Biochemist: The target is the crossover junction endodeoxyribonuclease RuvC from the Patescibacteria group: MRNEKTTILGIDPGYGRLGYAILKKTPKKEELLEYSCIENPAGRKYHEKISTITQKIEEIIKKFRPSVLAIEKIYFNKNQKTALQVAEVKGIIIHLALKNKMKIIEYTPLQVKIATCGYGKASKNQMIKMVNLLTDLKKTPKHDDTYDAIALCLTCAARNEHLWTKYSI

The starting nanobody, numbered sequentially, is: QVQLQESGGGLVQSGGSLRLSCAASRNADNFDGMGWYRQAPGNQRELVASINAYGGIFYVDSVKGRFTISRDIAENTVYLQMNSLNPEDTAVYYCKGVLAEGDPEEEYWGKGTQVTVSS

This is the structural model for those sequences.
Amino acid sequence: MRNEKTTILGIDPGYGRLGYAILKKTPKKEELLEYSCIENPAGRKYHEKISTITQKIEEIIKKFRPSVLAIEKIYFNKNQKTALQVAEVKGIIIHLALKNKMKIIEYTPLQVKIATCGYGKASKNQMIKMVNLLTDLKKTPKHDDTYDAIALCLTCAARNEHLWTKYSI
Amino acid sequence: QVQLQESGGGLVQSGGSLRLSCAASRNADNFDGMGWYRQAPGNQRELVASINAYGGIFYVDSVKGRFTISRDIAENTVYLQMNSLNPEDTAVYYCKGVLAEGDPEEEYWGKGTQVTVSS
Repeated sequence: MRNEKTTILGIDPGYGRLGYAILKKTPKKEELLEYSCIENPAGRKYHEKISTITQKIEEIIKKFRPSVLAIEKIYFNKNQKTALQVAEVKGIIIHLALKNKMKIIEYTPLQVKIATCGYGKASKNQMIKMVNLLTDLKKTPKHDDTYDAIALCLTCAARNEHLWTKYSI
Repeated sequence: QVQLQESGGGLVQSGGSLRLSCAASRNADNFDGMGWYRQAPGNQRELVASINAYGGIFYVDSVKGRFTISRDIAENTVYLQMNSLNPEDTAVYYCKGVLAEGDPEEEYWGKGTQVTVSS
């Protein structure tokens, strides 16, 4: 693509912790501009957790002006208590992205593992090692959620723009 | 549509080397990931090595330091250089690919090439 100034916001949605990363893609390189985790302590009221996440994501979007949201697809699992809360957070994030005219692309854990590790049955530790190898992290993330967000950015960045349109929601 | 062809298998003495090749159709530059798997008689097929779209590489512990996976984008080919082979490396070796576009659960496999390491 001749216009390759693309900024990707990667989000690993969560209620107590939410990983995010900002990756700038140019024709010559990919650069992590920021990566961290939004944490809500236990005991906070629901609306306070949502307000914190909303405000922080709005600040991140305003600061970096990403054009693409790469976000993990949610599957129900054994921890069904938190699955609905995570879905609510994800819905808010999608709304904020649409409000800012971002393309939204969902990736499954399988897609992310294949893109970052080369095969779908990779462990979390293998994915973390590969993220560290592929990126020049100046500060080691404290939480796996941040690595997951970086991996979402890498998955999105490895693909052509036409694939983003094909898999956008 | 997408076809994978392995070559380079054969019989080799313990301590020897072989180089496997996996040629892909001209759509192979759209692979998210490619890798080599092997299956010994009576066992399940297992990962040996993989390479991602960024050139990032993973090896299982049993082959680290002995095997090297590489990719020639211009020739649309993935290689496995196998050094210091031992009889436990005897297996049919398969090339596998997953396309960046399409269903990520749709896997493309070669037909396999036999590697036999004699003691």

Structural biologist: Every structure and every effect on binding here is computed rather than measured.

Biochemist: Is predicted binding worse or better with G33→L, Y54→L and P104→M in the binder?

Structural biologist: Far worse, with no reliable pose. Originally, Y54 in CDR2 hydrogen-bonds to target E30 and packs against L134, L154 and A158, while P104 in CDR3 rests on target L110 and Q111. Blame cannot be assigned among three mutations.

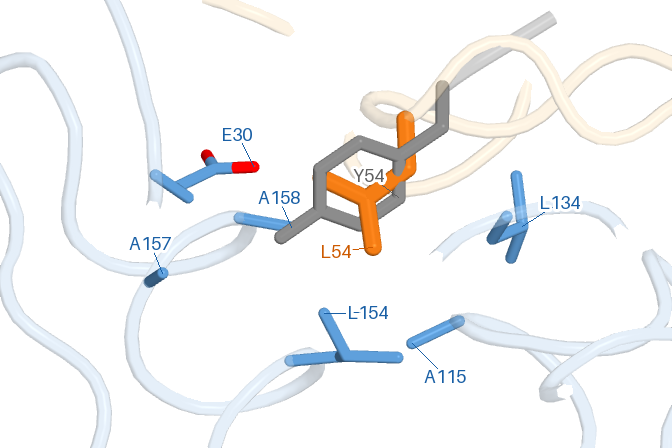
Y54→L near target E30, L134, L154 and A158, with the old side chain gray, the new orange and target residues blue. In every panel, a dashed line is a polar contact in that particular model; some don't hold up in repeat predictions, and the text doesn't count them.

Biochemist: How would you rate S50→D?

Structural biologist: Very harmful, the predictions say. Serine, in CDR2, hydrogen-bonds to the backbone of target C117 and touches G118. Docking becomes uncertain, perhaps because a charge is costly to bury there.

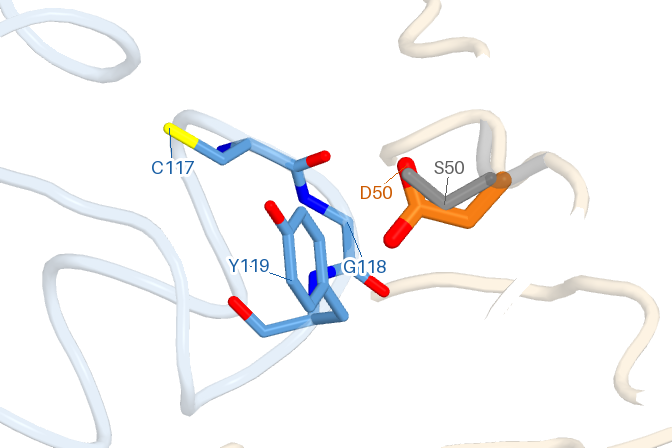
S50→D overlaid on the earlier pose, beside target C117 and G118.

Biochemist: Does Y54→N do anything?

Structural biologist: Yes, it sharply weakens predicted binding and leaves no dependable pose. Small, polar asparagine probably cannot cover the greasy patch formed by target L134, L154 and A158.

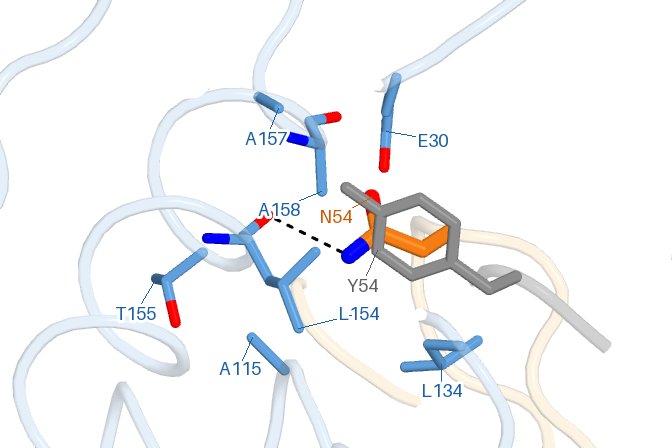
Y54→N near target L134, L154 and A158.

Biochemist: Should Y54→L with G56→Y and E101→Y be avoided?

Structural biologist: As a set, yes; expected binding drops. Besides replacing Y54, it puts rings where G56 grazes target M130 and L134 and where E101 meets target L163. Without a credible pose, the cause is unclear.

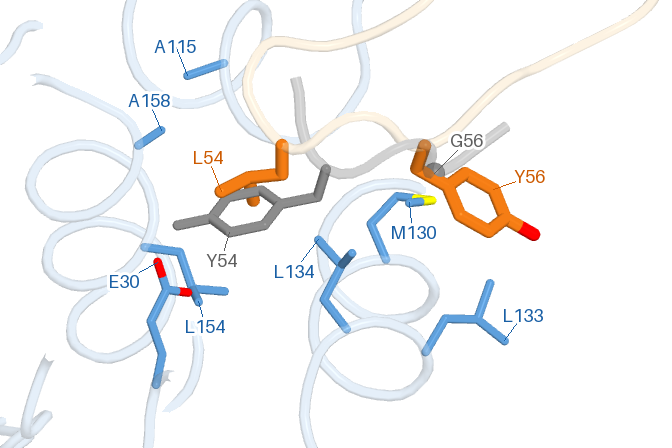
Y54→L and G56→Y near target M130, L134 and L154.

Biochemist: Does N52→F with Y54→R enhance predicted affinity?

Structural biologist: No, it is diminished, and placement is unreliable. Phenylalanine cannot make N52's hydrogen bond to the backbone of target T116, and arginine brings charge to the greasy patch. Either could matter.

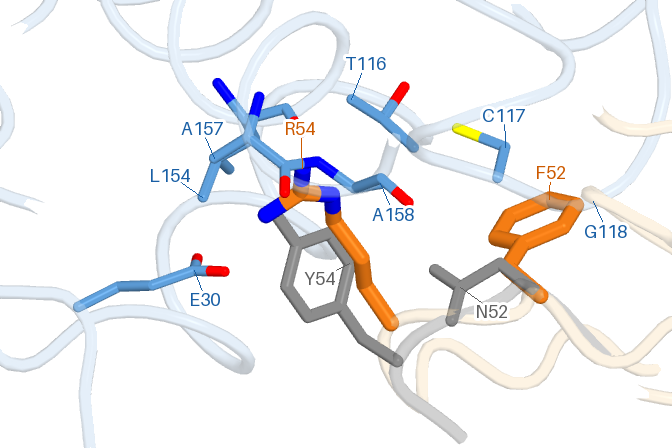
N52→F and Y54→R overlaid on the earlier pose, near target T116 and L154.

Biochemist: Does F58→G make the binder stick better?

Structural biologist: No, modelled binding is worse. This CDR2 ring lies against target Y119 and Q126, and losing that packing may explain why no firm pose emerges.

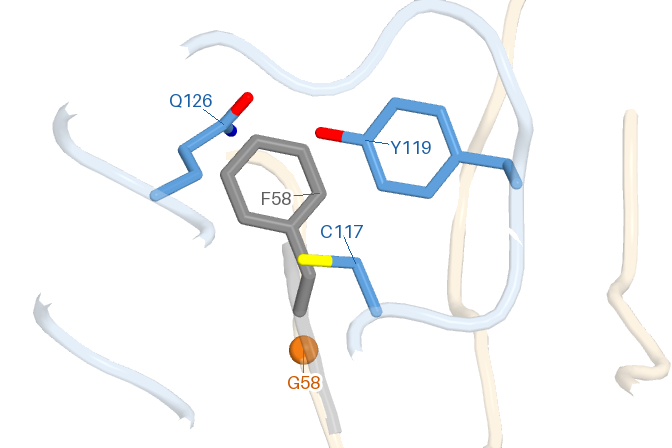
F58→G beside target Y119 and Q126.

Biochemist: Worse or better with G33→I?

Structural biologist: Much worse, as predicted, with uncertain docking. This CDR1 glycine just brushes target I114 and G118, so isoleucine may crowd the interface as currently arranged.

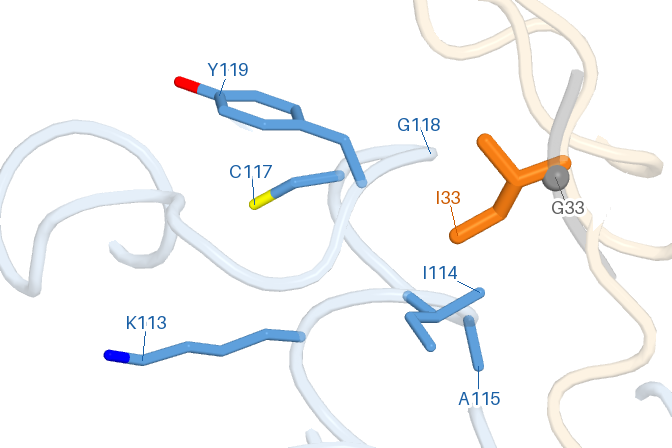
G33→I overlaid on the earlier pose, near target I114 and G118.

Biochemist: Rate N30→R, S50→E and E101→Y together.

Structural biologist: Most likely very harmful; no pose is convincing. Binder N30 has no stable contact to lose, whereas E101 touches target L163. A second acid at position 50 is suspect, though not isolated.

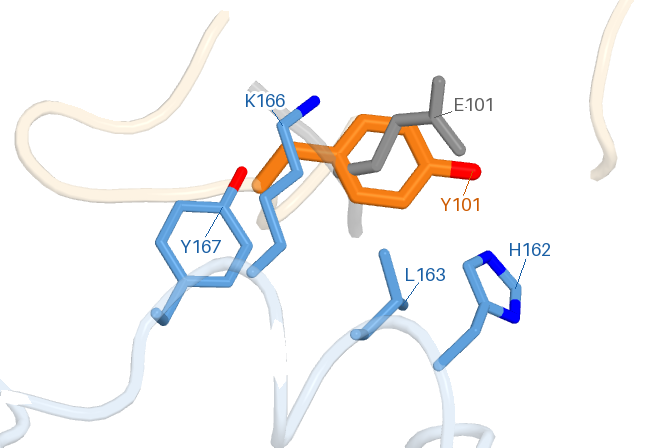
E101→Y overlaid on the earlier pose, near target L163 and K166.

Biochemist: Do D32→Y, G56→D and G102→R change anything?

Structural biologist: Yes, predicted binding weakens greatly, with no trustworthy pose. Tyrosine cannot keep D32's salt bridge to target R159, and arginine might distort the loop where G102's backbone bonds to target Y167.

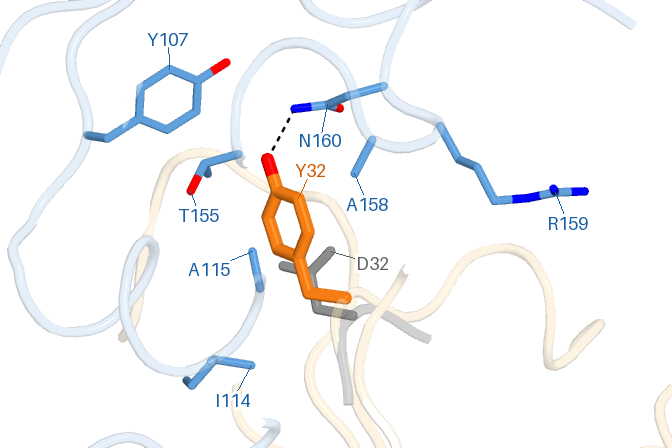
D32→Y near target I114 and R159.

Biochemist: Should I57→T be avoided?

Structural biologist: No, it boosts predicted binding and becomes the reference, our best design so far. Either side chain only skims target M130 from CDR2. Binder E101 gains a salt bridge to target K166, but the local contacts don't explain the improvement.

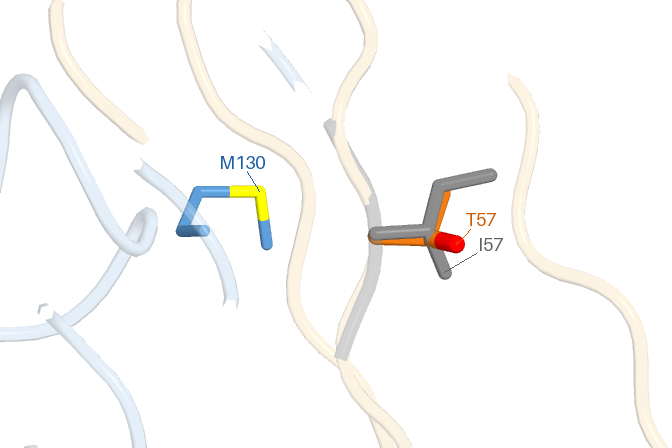
I57→T beside target M130.

Biochemist: Do D32→E, G33→H and P104→H raise expected affinity over that reference?

Structural biologist: No, it falls steeply, and docking is unresolved. Glutamate keeps the charge facing target R159 but lengthens its reach, while histidines add bulk near target G118 and L110. Their effects are inseparable.

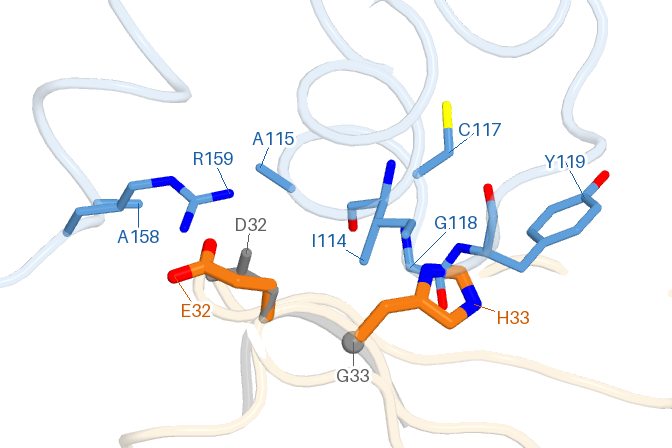
D32→E and G33→H overlaid on the earlier pose, near target G118 and R159.

Biochemist: Would G56→Y with P104→R stick better?

Structural biologist: No, it is predicted to bind worse. Tyrosine adds packing on target M130, L133 and L134, but arginine keeps little of proline's hold on target L110 and Q111. Binder E101 also leaves target L163. New contacts alone guarantee nothing.

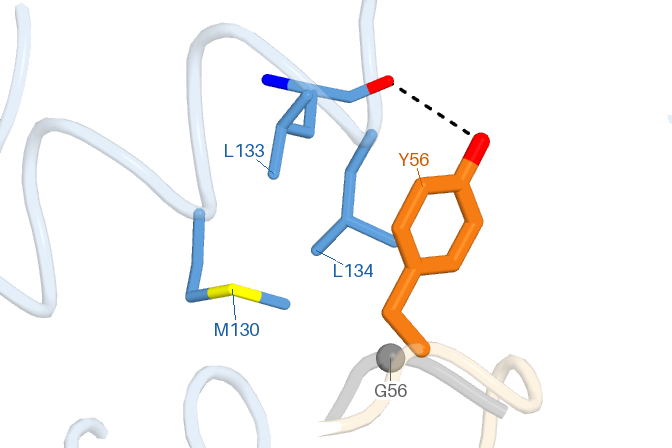
G56→Y beside target M130, L133 and L134.

Biochemist: Worse or better with Y54→L, P104→R and E105→Q?

Structural biologist: Better, by prediction, and all three enter the reference. Leucine gives up tyrosine's hydrogen bonds but still covers target L154 and A158. Arginine hardly reaches target L110, while glutamine keeps L110 and adds I114. Both Y54→L and P104→R appeared in losing variants, so accompanying mutations seem to matter.

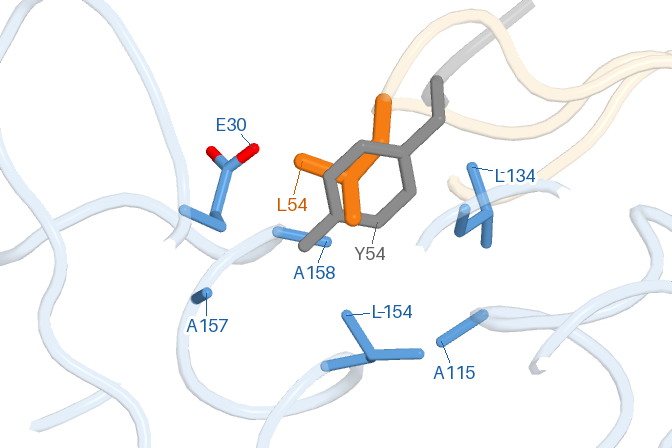
Y54→L near target E30, L154 and A158.

Biochemist: How do you rate G33→V with N52→I?

Structural biologist: Highly beneficial in the predictions, so both are carried forward. Valine settles against target G118. Isoleucine trades asparagine's bonds to the backbone of target A115 and T116 for packing on T116 and L134, and binder L54 now reaches L134 too. Better nonpolar fit plausibly outweighs the lost contacts of binder L47 and S50, though neither mutation can take sole credit.

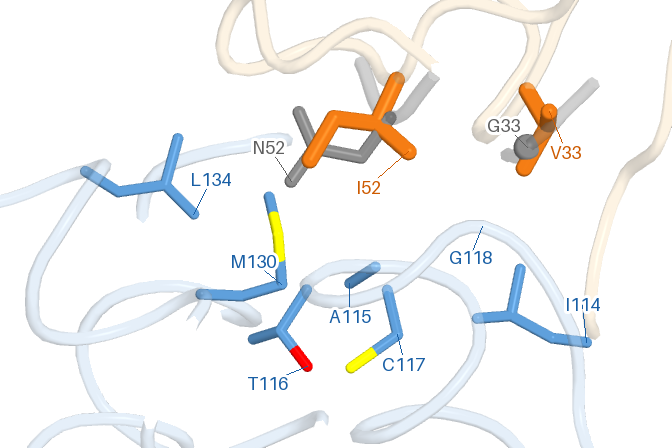
G33→V and N52→I near target T116, G118 and L134.

Biochemist: Do L54→F, G102→F and D103→P have any effect?

Structural biologist: Yes, modelled binding weakens drastically, leaving no secure pose. L54 already fits its patch, G102's backbone bonds to target T108, and D103 hydrogen-bonds to target Y75. Proline removes that last side chain and may reshape CDR3, but any of the three could be responsible.

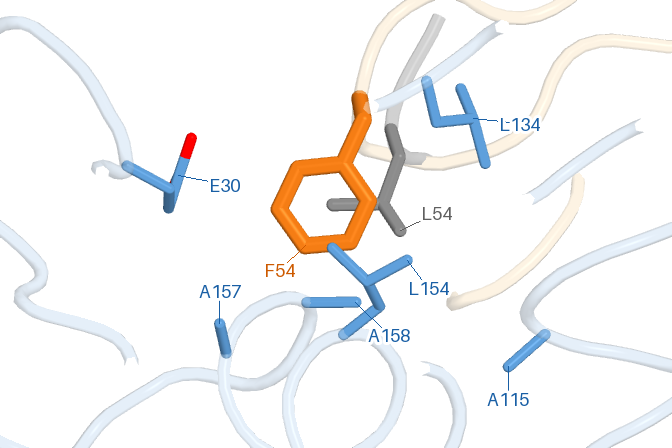
L54→F near target L134, L154 and A158.

Biochemist: Should D29→R with V98→T be avoided?

Structural biologist: Yes, predicted binding drops. Neither original residue holds a lasting contact. Arginine in CDR1 now approaches target R159, probably repelling it, while threonine merely grazes target I114. Binder E101 loses its hydrogen bond to target Y167.

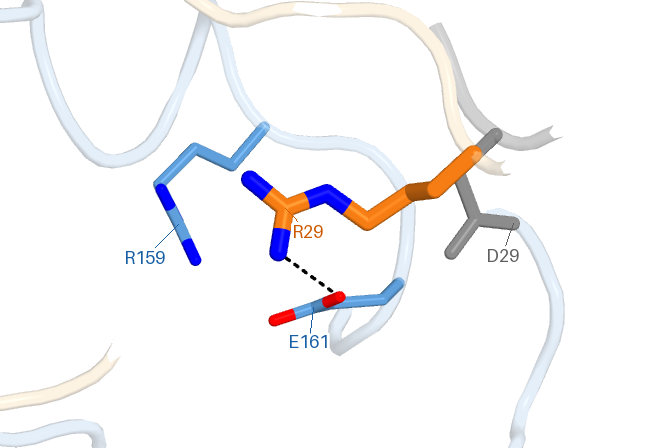
D29→R near target R159 and E161.

Biochemist: Do V33→I and F58→D enhance computed affinity?

Structural biologist: No, it is greatly diminished. Isoleucine does fit here, touching target I114 and G118, but aspartate abandons F58's packing on target C117 and M130, and binder I52 loses target L134. The missing ring is a likely cause, echoing F58→G.

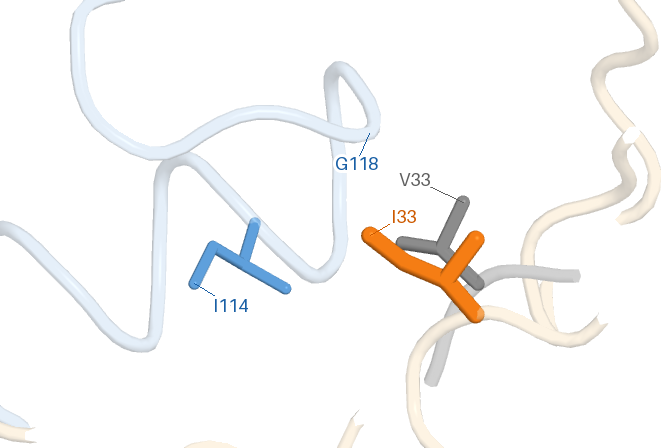
V33→I beside target I114 and G118.

Biochemist: Does L99→R help it stick?

Structural biologist: No, predicted binding stays roughly level, and the reference stands. This CDR3 leucine has no persistent contact and arginine scarcely meets target R159, so little changes.

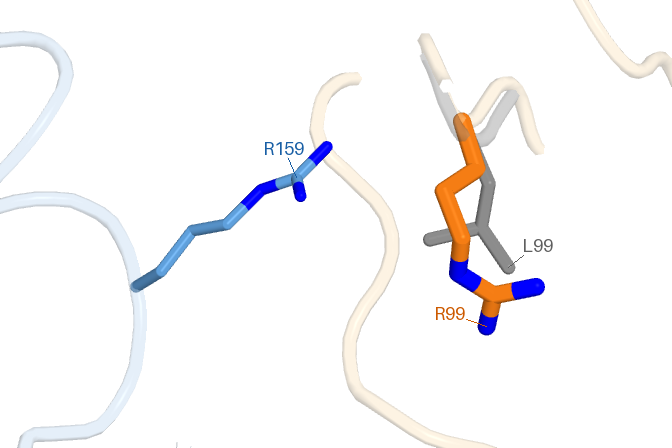
L99→R beside target R159.

Biochemist: Which design comes out best?

Structural biologist: The one carrying G33→V, N52→I, Y54→L, I57→T, P104→R and E105→Q. It has a confidently modelled interface and is predicted to bind far better than the start: QVQLQESGGGLVQSGGSLRLSCAASRNADNFDVMGWYRQAPGNQRELVASIIALGGTFYVDSVKGRFTISRDIAENTVYLQMNSLNPEDTAVYYCKGVLAEGDRQEEYWGKGTQVTVSS

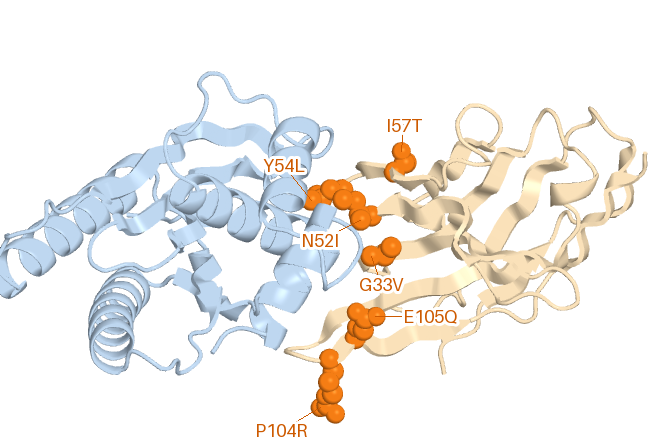
The final complex, with the target pale blue, the binder pale orange and changed side chains as orange spheres.

Biochemist: So what does this target want from a binder?

Structural biologist: The predictions favor a nonpolar center: aliphatic I52 and L54 against target T116, L134, L154 and A158, the F58 ring on target C117 and M130, and compact V33 on target G118, introduced together with I52. Around it, they favor threonine at 57 and an acidic D32 paired with target R159. In CDR3, binder A100 and Q105 pack against target I114, while E101, the G102 backbone and D103 hydrogen-bond to target Y167, T108 and Y75, respectively.

They disfavor acids at binder position 50, asparagine at 54, removing the ring at 58 and, more tentatively, positive charge at 29. Anything larger than valine at 33 appears only in losing variants. Many of these preferences come from combined mutations, so they may depend on the surrounding residues.